Side-chain edits in a nanobody against an HPt domain

The site considered here, on an HPt domain-containing protein from Xanthomonadaceae, poses a problem of mixed chemistry. Its helices display leucines beside arginines and aspartates, and they lead into a largely nonpolar tail. A binder has to cover greasy surface without stripping water from charged groups that it cannot pair. All structures and binding changes described here are predictions, and none is a measurement.

Target sequence: MAQSLLDPKALELLRMLDRDRPGAFSEFVRMFVHEAPDLVRKMEHAQVAGDADALGKAAHYLRSAALAMGASDLVEVCHNLEHLDNDQLQTDAIDTQFVELRRRTRDALLLLLQEVPQI

Starting nanobody (VHH): QVQLQESGGGLVQAGGSLRLSCAASGYSIDDFIAGWYRQAPGKEREFVAAITDEGSTNYADSVKGRFTISRDNAKNTVYLQMNSLKPEDTAVYYCAALDLAASGGNAYWGQGTQVTVSS

Modelled complex:
Amino acid sequence: MAQSLLDPKALELLRMLDRDRPGAFSEFVRMFVHEAPDLVRKMEHAQVAGDADALGKAAHYLRSAALAMGASDLVEVCHNLEHLDNDQLQTDAIDTQFVELRRRTRDALLLLLQEVPQI
Amino acid sequence: QVQLQESGGGLVQAGGSLRLSCAASGYSIDDFIAGWYRQAPGKEREFVAAITDEGSTNYADSVKGRFTISRDNAKNTVYLQMNSLKPEDTAVYYCAALDLAASGGNAYWGQGTQVTVSS
């Protein structure tokens, strides 16, 4: 099974939040787990609508959250989608990026679910 | 609104097998990530296994090679086949599902089924 890997250094840094606020790590992971599917859906809708500004805003948010979670493969695809023009959205190259966006998001979720006691 | 009902728990001797089922009702879980968590007495709930809507899986290290998660979307049901059971597998097992398609990424939980493995 080929899965994305989470950066253990990013997760270690995130776990250090528990020193100041017990439960913070789990709270942030759960927030990502619940928000990421909605962000992908927003990005897919923006692609269909030809709205690169909406796509870029959602991609930026997801990229920042993915970076904090250590989901480096997801960060990469979000970066590729962040600064497009409206006329770029309906190409085969961008369709391929959306296939990877969906897959890499699911891979990150599978790995993050292992890190918390509930979803 | 989705309701999850676990079944298949019980008492089994070490080395034995059990198959847990998680029947979903009220809505199709075709587009959900589904998973199993467990909680042993006096311990924090822990991840066991998860499966995406596309069939990719992840397992806790302690169960890899012994447990298999699967889904049958025609029956709206998720399974956990547990082989080579050990006393440390004794726990209440909870089915969970995360909606990847709906806004807000709602998560649903069953009420749990007891698995007891005697030595």

Residues are numbered sequentially along each chain, not by an antibody scheme. In the starting model, the binder's CDR2 loop meets target Arg102, Arg106 and Leu110, its CDR3 loop runs past target His34, Pro37 and Arg41, and its framework covers the target's tail. Each step is compared with the reference, the best design so far, which is initially this one.

Step 1 combines I33Y, S56D and N58D. Binder Ile33 rests on target Leu109, Ser56 grazes target Met1 and Leu110, and Asn58 lies against target Leu110, hydrogen bonding to its backbone and to Gln114. When these edits are modeled, the complex is greatly destabilized, and they are dropped. No reliable pose emerges. Crowding by tyrosine or loss of the asparagine's hydrogen-bond donor could be responsible, but the edits cannot be separated.

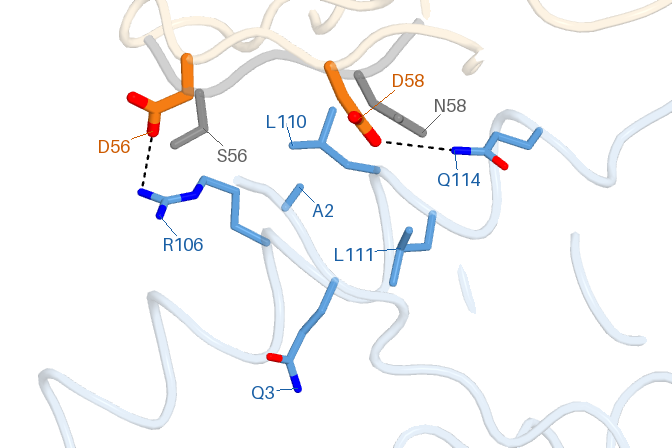
N58D and S56D near target Arg106, Leu110 and Gln114, with old side chains gray, new ones orange and target residues blue. Each close-up shows one of several predicted models, with close polar atoms joined by dashes; the text counts only contacts that most of the models share.

Step 2 is A50F, at a CDR2 alanine in light contact with target Leu110 and Leu113. Relative to the reference, it greatly weakens the predicted association and is rejected. The variant cannot be placed on the target with confidence. A phenyl ring suits leucines chemically, so the likely trouble is a lack of room.

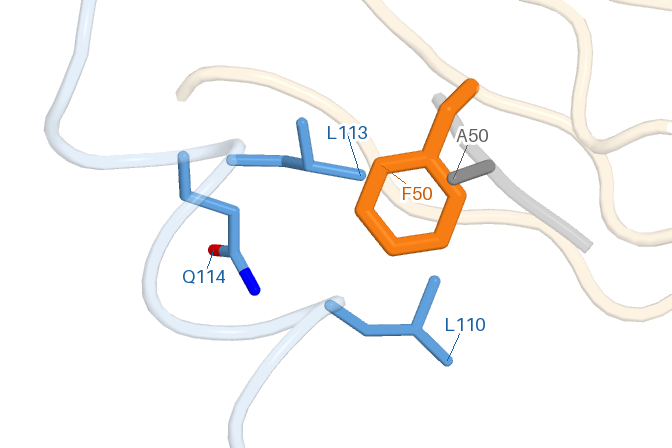
A50F with target Leu110, Leu113 and Gln114.

Step 3, L98F, replaces a CDR3 leucine that leans on target Val33. In the model, this variant looks like a worse binder than the reference, so leucine stays. The ring lies against target Leu113 and Ile119 instead. Although CDR3 gains contacts elsewhere, binder Ala96 loses target Ile119, and binder Asn58 loses its bond to the target backbone. The larger side chain may shift how the whole nanobody sits.

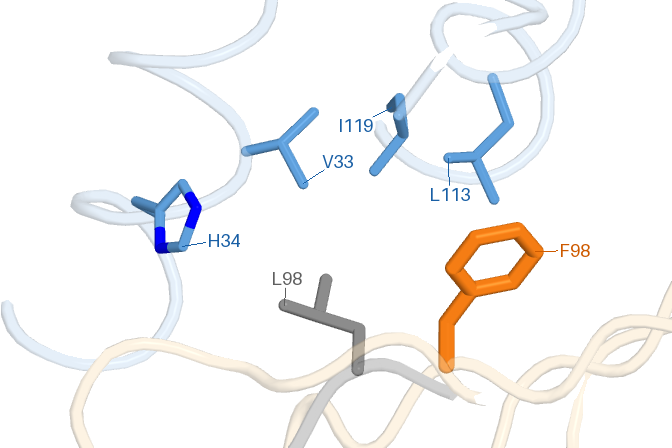
L98F with target Val33, His34, Leu113 and Ile119.

Step 4, L98Y, exchanges the same leucine on target Val33 for tyrosine. What this does to predicted binding is reduce it sharply, and the reference stands. Tyrosine reaches the same target residues as phenylalanine and likewise disturbs binder Asn58 and Ala96, while binder Ala107 also parts from target Ile119. A hydroxyl in these nonpolar surroundings plausibly adds to the cost of the ring.

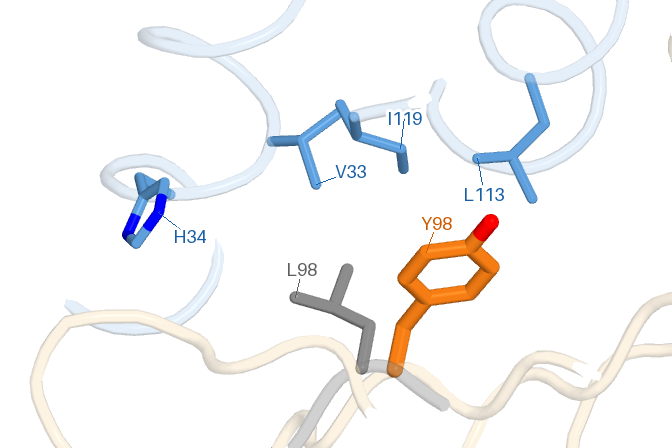
L98Y with target Val33, His34, Leu113 and Ile119.

Step 5 is S56R, at the CDR2 serine that only brushes target Met1 and Leu110. Its predicted effect on binding is favorable, and the variant becomes the reference. Arg56 lies along target Asp107 and forms a salt bridge with it. The long side chain reaches a charge that serine leaves untouched, which apparently outweighs its closeness to the positive target Arg103.

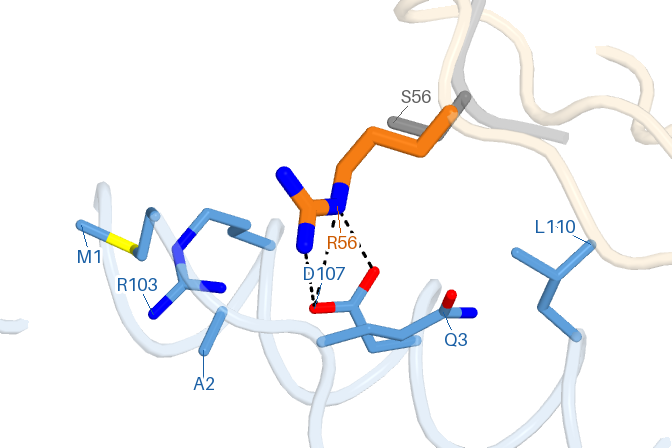
S56R with target Arg103, Asp107 and Leu110.

Step 6 pairs I51F with G105L. Binder Ile51 hardly meets target Leu110, while the Gly105 backbone hydrogen bonds to target His34. Predicted affinity is far lower than for the reference, and neither edit is kept. With no dependable pose, contacts cannot explain the result. Both edits add bulk, and either might distort its loop.

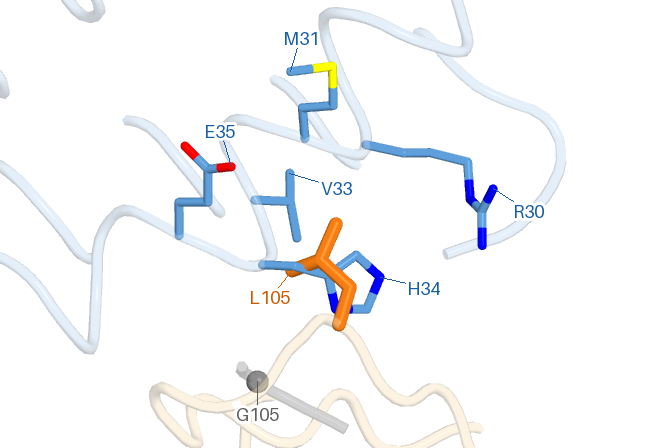
G105L laid onto the earlier design's pose, near target Val33, His34 and Glu35.

Step 7 makes I33P and A50I, changing the isoleucine on target Leu109 and the alanine beside target Leu110 and Leu113. The modeled complex is strongly destabilized, so both are discarded. Again the pose is uncertain. Proline may bend CDR1, and isoleucine may overfill position 50, as phenylalanine seems to do.

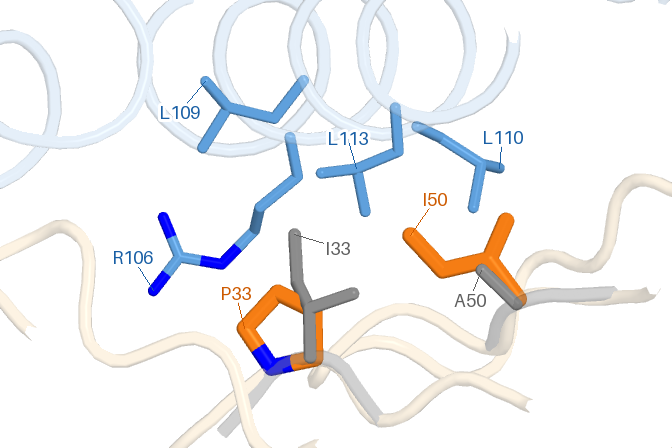
I33P and A50I laid onto the earlier design's pose, near target Leu109, Leu110 and Leu113.

Step 8, A101E, alters a CDR3 alanine whose backbone hydrogen bonds to target Arg41. The edit does not appreciably alter the predicted association, and the reference is unchanged. Glu101 forms a salt bridge with target Arg106, but the backbone bond disappears, and binder Asp53 no longer packs against that same Arg106. Gains and losses may simply cancel.

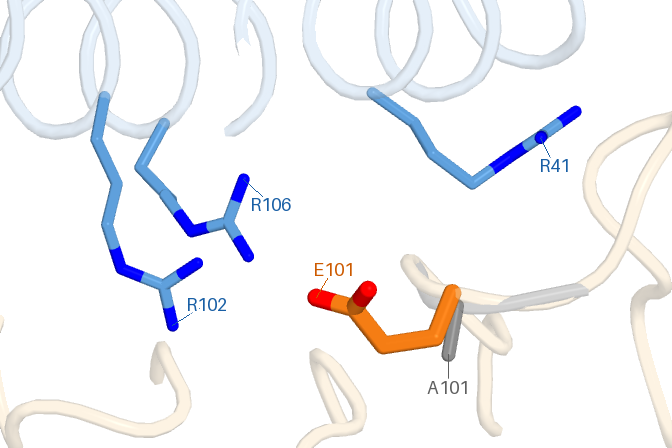
A101E with target Arg41, Arg102 and Arg106.

Step 9 is A102W, at the next binder alanine, which in this reference only skims target Arg41. The modeled variant looks like neither a better nor a worse binder and is not adopted. Tryptophan makes the same marginal contact. It probably faces solvent, where a large ring buries little.

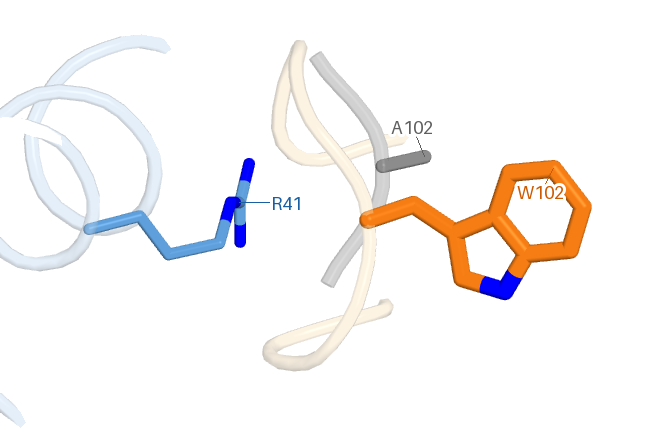
A102W with target Arg41.

Step 10 joins S103P and G105A in CDR3. Ser103 sits at the fringe of target Asp38 and Arg41, and Gly105 has its backbone bond to target His34. What the pair does to predicted binding is improve it, and both edits enter the reference. Ala105 keeps the bond and adds packing against target His34 and Pro37, while Pro103 remains peripheral. The methyl group may fill a small gap and the proline may stiffen the loop, but neither is tested alone.

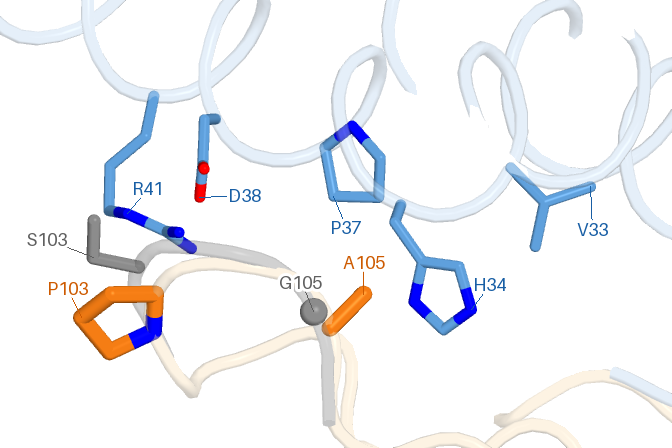
G105A and S103P with target His34, Pro37, Asp38 and Arg41.

Step 11 brings together A34L, A101E and N106K. Binder Ala34 and Asn106 have no consistent target contact, and Ala101 now only grazes target Arg41. The computed effect on binding is favorable, and all three are carried forward. Glu101 makes both a backbone bond to target Arg41 and a salt bridge to target Arg106. Binder Glu54 pairs with target Arg103, and binder Ile33 and Leu100 add packing on target Arg106 and Leu109 respectively, although Leu98 leaves target Val33. Since A101E alone is neutral in step 8, the gain may depend on the altered CDR3 or on indirect effects of Leu34 and Lys106, which still make no lasting contact.

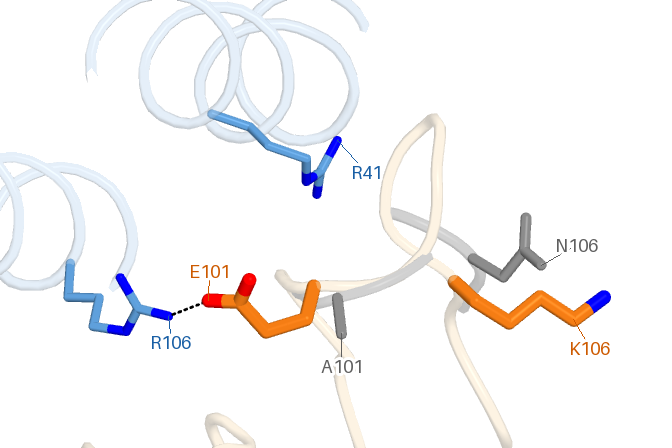
A101E and N106K with target Arg41 and Arg106.

Step 12 makes E101D and A105D. Binder Glu101 holds target Arg41 and Arg106, and Ala105 both touches and hydrogen bonds to target His34. Predicted affinity is similar to that of the reference, which is retained. The shorter Asp101 forms its salt bridge with target Arg41 instead. Asp105 nearly loses target His34 and binder Gly104 gives up its backbone bonds, but binder Lys106 picks up bonds to that histidine. The loop seems to find an equivalent arrangement.

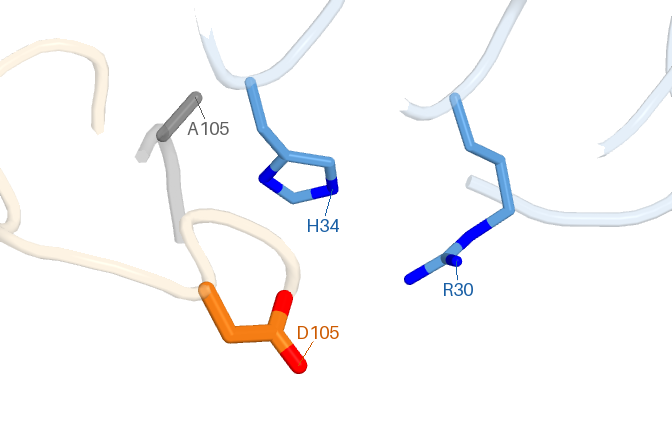
A105D near target Arg30 and His34, with the old binder laid onto the new pose.

Step 13 combines D31N and N58S. Binder Asp31 is at the edge of target Arg102 and Arg106, while Asn58 bonds to target Gln114 and the Leu110 backbone. When the pair is modeled, the complex is destabilized, and the edits are set aside. Ser58 keeps the bond to the backbone and touches Gln114 without bonding to it, and Asn31 stays marginal. The lost hydrogen bond may matter, as may the removal of a negative charge near the arginines.

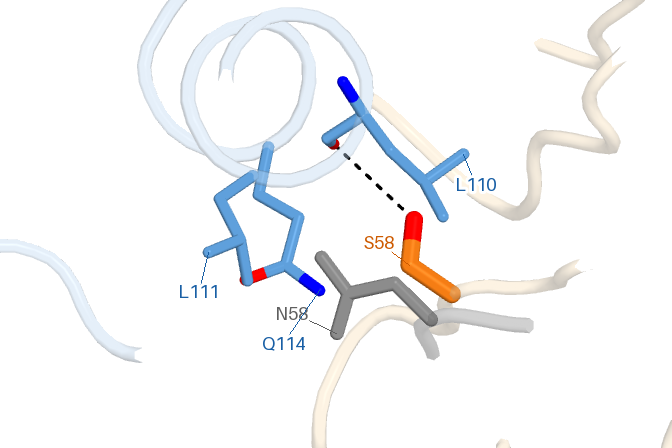
N58S with target Leu110, Leu111 and Gln114.

Step 14 is A102Y with G104S. Binder Ala102 lightly touches target Asp38 and Arg41, and the Gly104 backbone bonds to target His34 and Asp38. Relative to the reference, these edits weaken the predicted association and are not kept. Tyr102 gains a backbone bond to target Arg41, but Ser104 loses the glycine's bonds. Because position 102 tolerates tryptophan, suspicion falls on the serine, which may disfavor a backbone shape open to glycine.

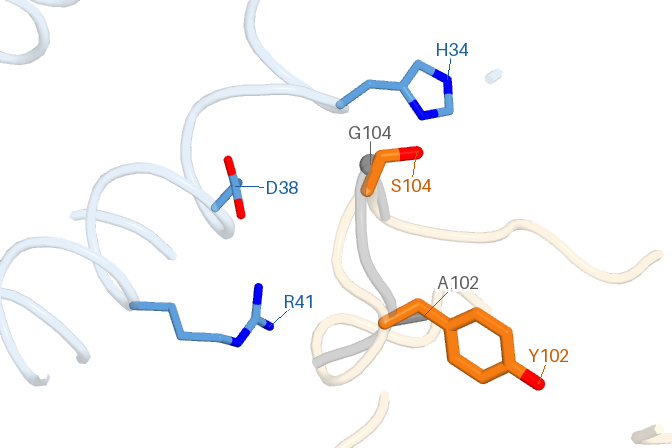
G104S and A102Y with target His34, Asp38 and Arg41.

Step 15, E101W, replaces the glutamate that engages target Arg41 and Arg106. This variant looks like a worse binder in the model, so glutamate remains. Trp101 keeps the backbone bond and spreads over target Pro37, Val40, Arg102 and Thr105. However, the bridge to Arg106 is gone, as is the one between binder Asp53 and target Arg102. On this basic patch, extra packing apparently fails to repay lost charge pairing.

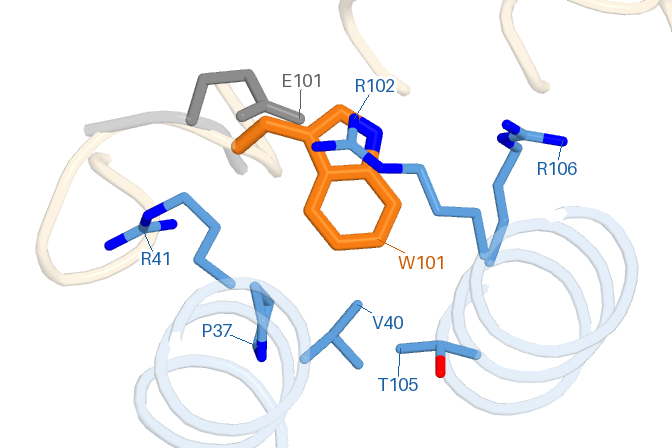
E101W with target Pro37, Val40, Arg41, Arg102, Thr105 and Arg106.

Step 16 pairs A50P with A107T. Binder Ala50 is just within reach of target Leu110 and Leu113, and Ala107 rests on target Ile119. What the pair does to computed binding is reduce it greatly, and both are dropped. Pro50 presses on Leu110 and Thr107 keeps Ile119, but binder Asn58 loses its bond to the target backbone. These modest changes hardly explain so large a loss. Proline may strain its strand, and every variant replacing Ala50 fares badly.

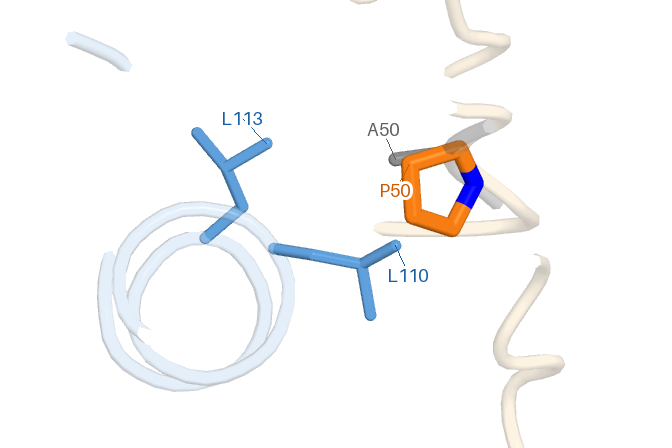
A50P with target Leu110 and Leu113.

Step 17 is T52N, at a CDR2 threonine lying against target Leu110. The predicted effect on binding is unfavorable, and threonine stays. Asn52 still touches Leu110 and adds a hydrogen bond to target Asp107, while binder Ile33 loses target Arg106. The new bond may not cover the cost of removing water from an amide beside a leucine.

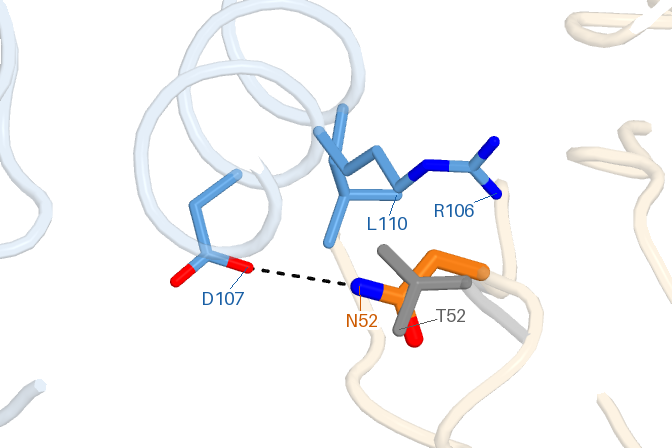
T52N with target Arg106, Asp107 and Leu110.

Step 18 makes D31L and E101K. Binder Asp31 borders target Arg102 and Arg106, and Glu101 bridges to the latter. Expected affinity is lower than for the reference, and the edits are rejected. Leu31 makes little contact, and Lys101 keeps only the backbone bond to target Arg41. Binder Asp53 also loses its bridge to target Arg102. Removing two acids and adding a base probably spoils the charge match, though each edit's share is unknown.

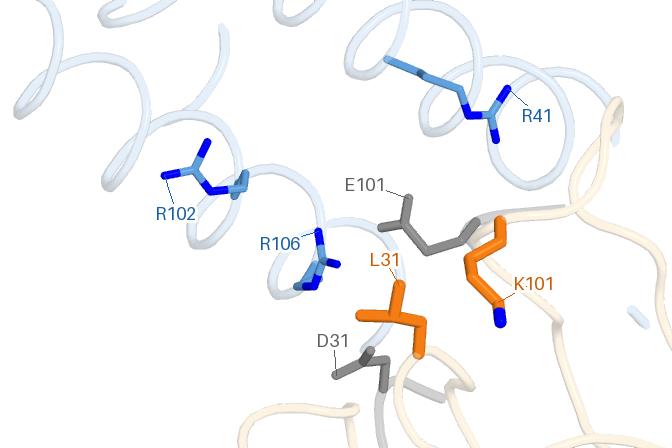
E101K and D31L with target Arg41, Arg102 and Arg106.

The best design of the series is the reference from step 11, carrying A34L, S56R, A101E, S103P, G105A and N106K. It is predicted to bind far better than the start, and its interface is modeled with confidence.

Final sequence: QVQLQESGGGLVQAGGSLRLSCAASGYSIDDFILGWYRQAPGKEREFVAAITDEGRTNYADSVKGRFTISRDNAKNTVYLQMNSLKPEDTAVYYCAALDLEAPGAKAYWGQGTQVTVSS

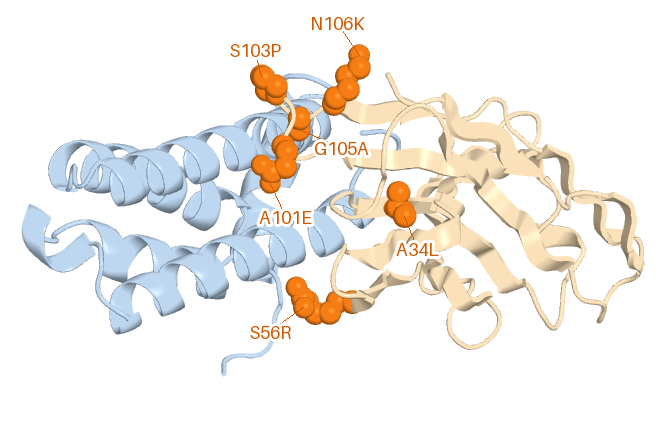
The whole final complex, with the target pale blue, the binder pale orange and side chains that differ from the start as orange spheres.

The predictions favor a binder that matches this target's charges locally. Acids at binder positions 53, 54 and 101 face target Arg102, Arg103 and Arg106, while arginine at 56 reaches target Asp107. Binder Ile33, Thr52 and Leu100 cover target Leu109 and Leu110, with Asn58 supplying hydrogen bonds alongside. The framework aromatics Tyr37, Phe47 and Trp109, which are never varied, cover the target from Leu113 to Ile119. Near target His34, the favored CDR3 has proline, glycine and alanine at positions 103 to 105.

The same predictions argue against replacing the small Ala50, putting an aromatic ring at 98, exchanging Thr52 for asparagine, or trading the acid at 101 for tryptophan. Less certainly, since the edits come in groups, they disfavor lysine at 101, leucine at 105 and changes to Ile33, Asn58 or Gly104. Bulk at binder position 102 brings no predicted gain. An added contact appears to help most when it leaves the surrounding hydrogen bonds and salt bridges in place.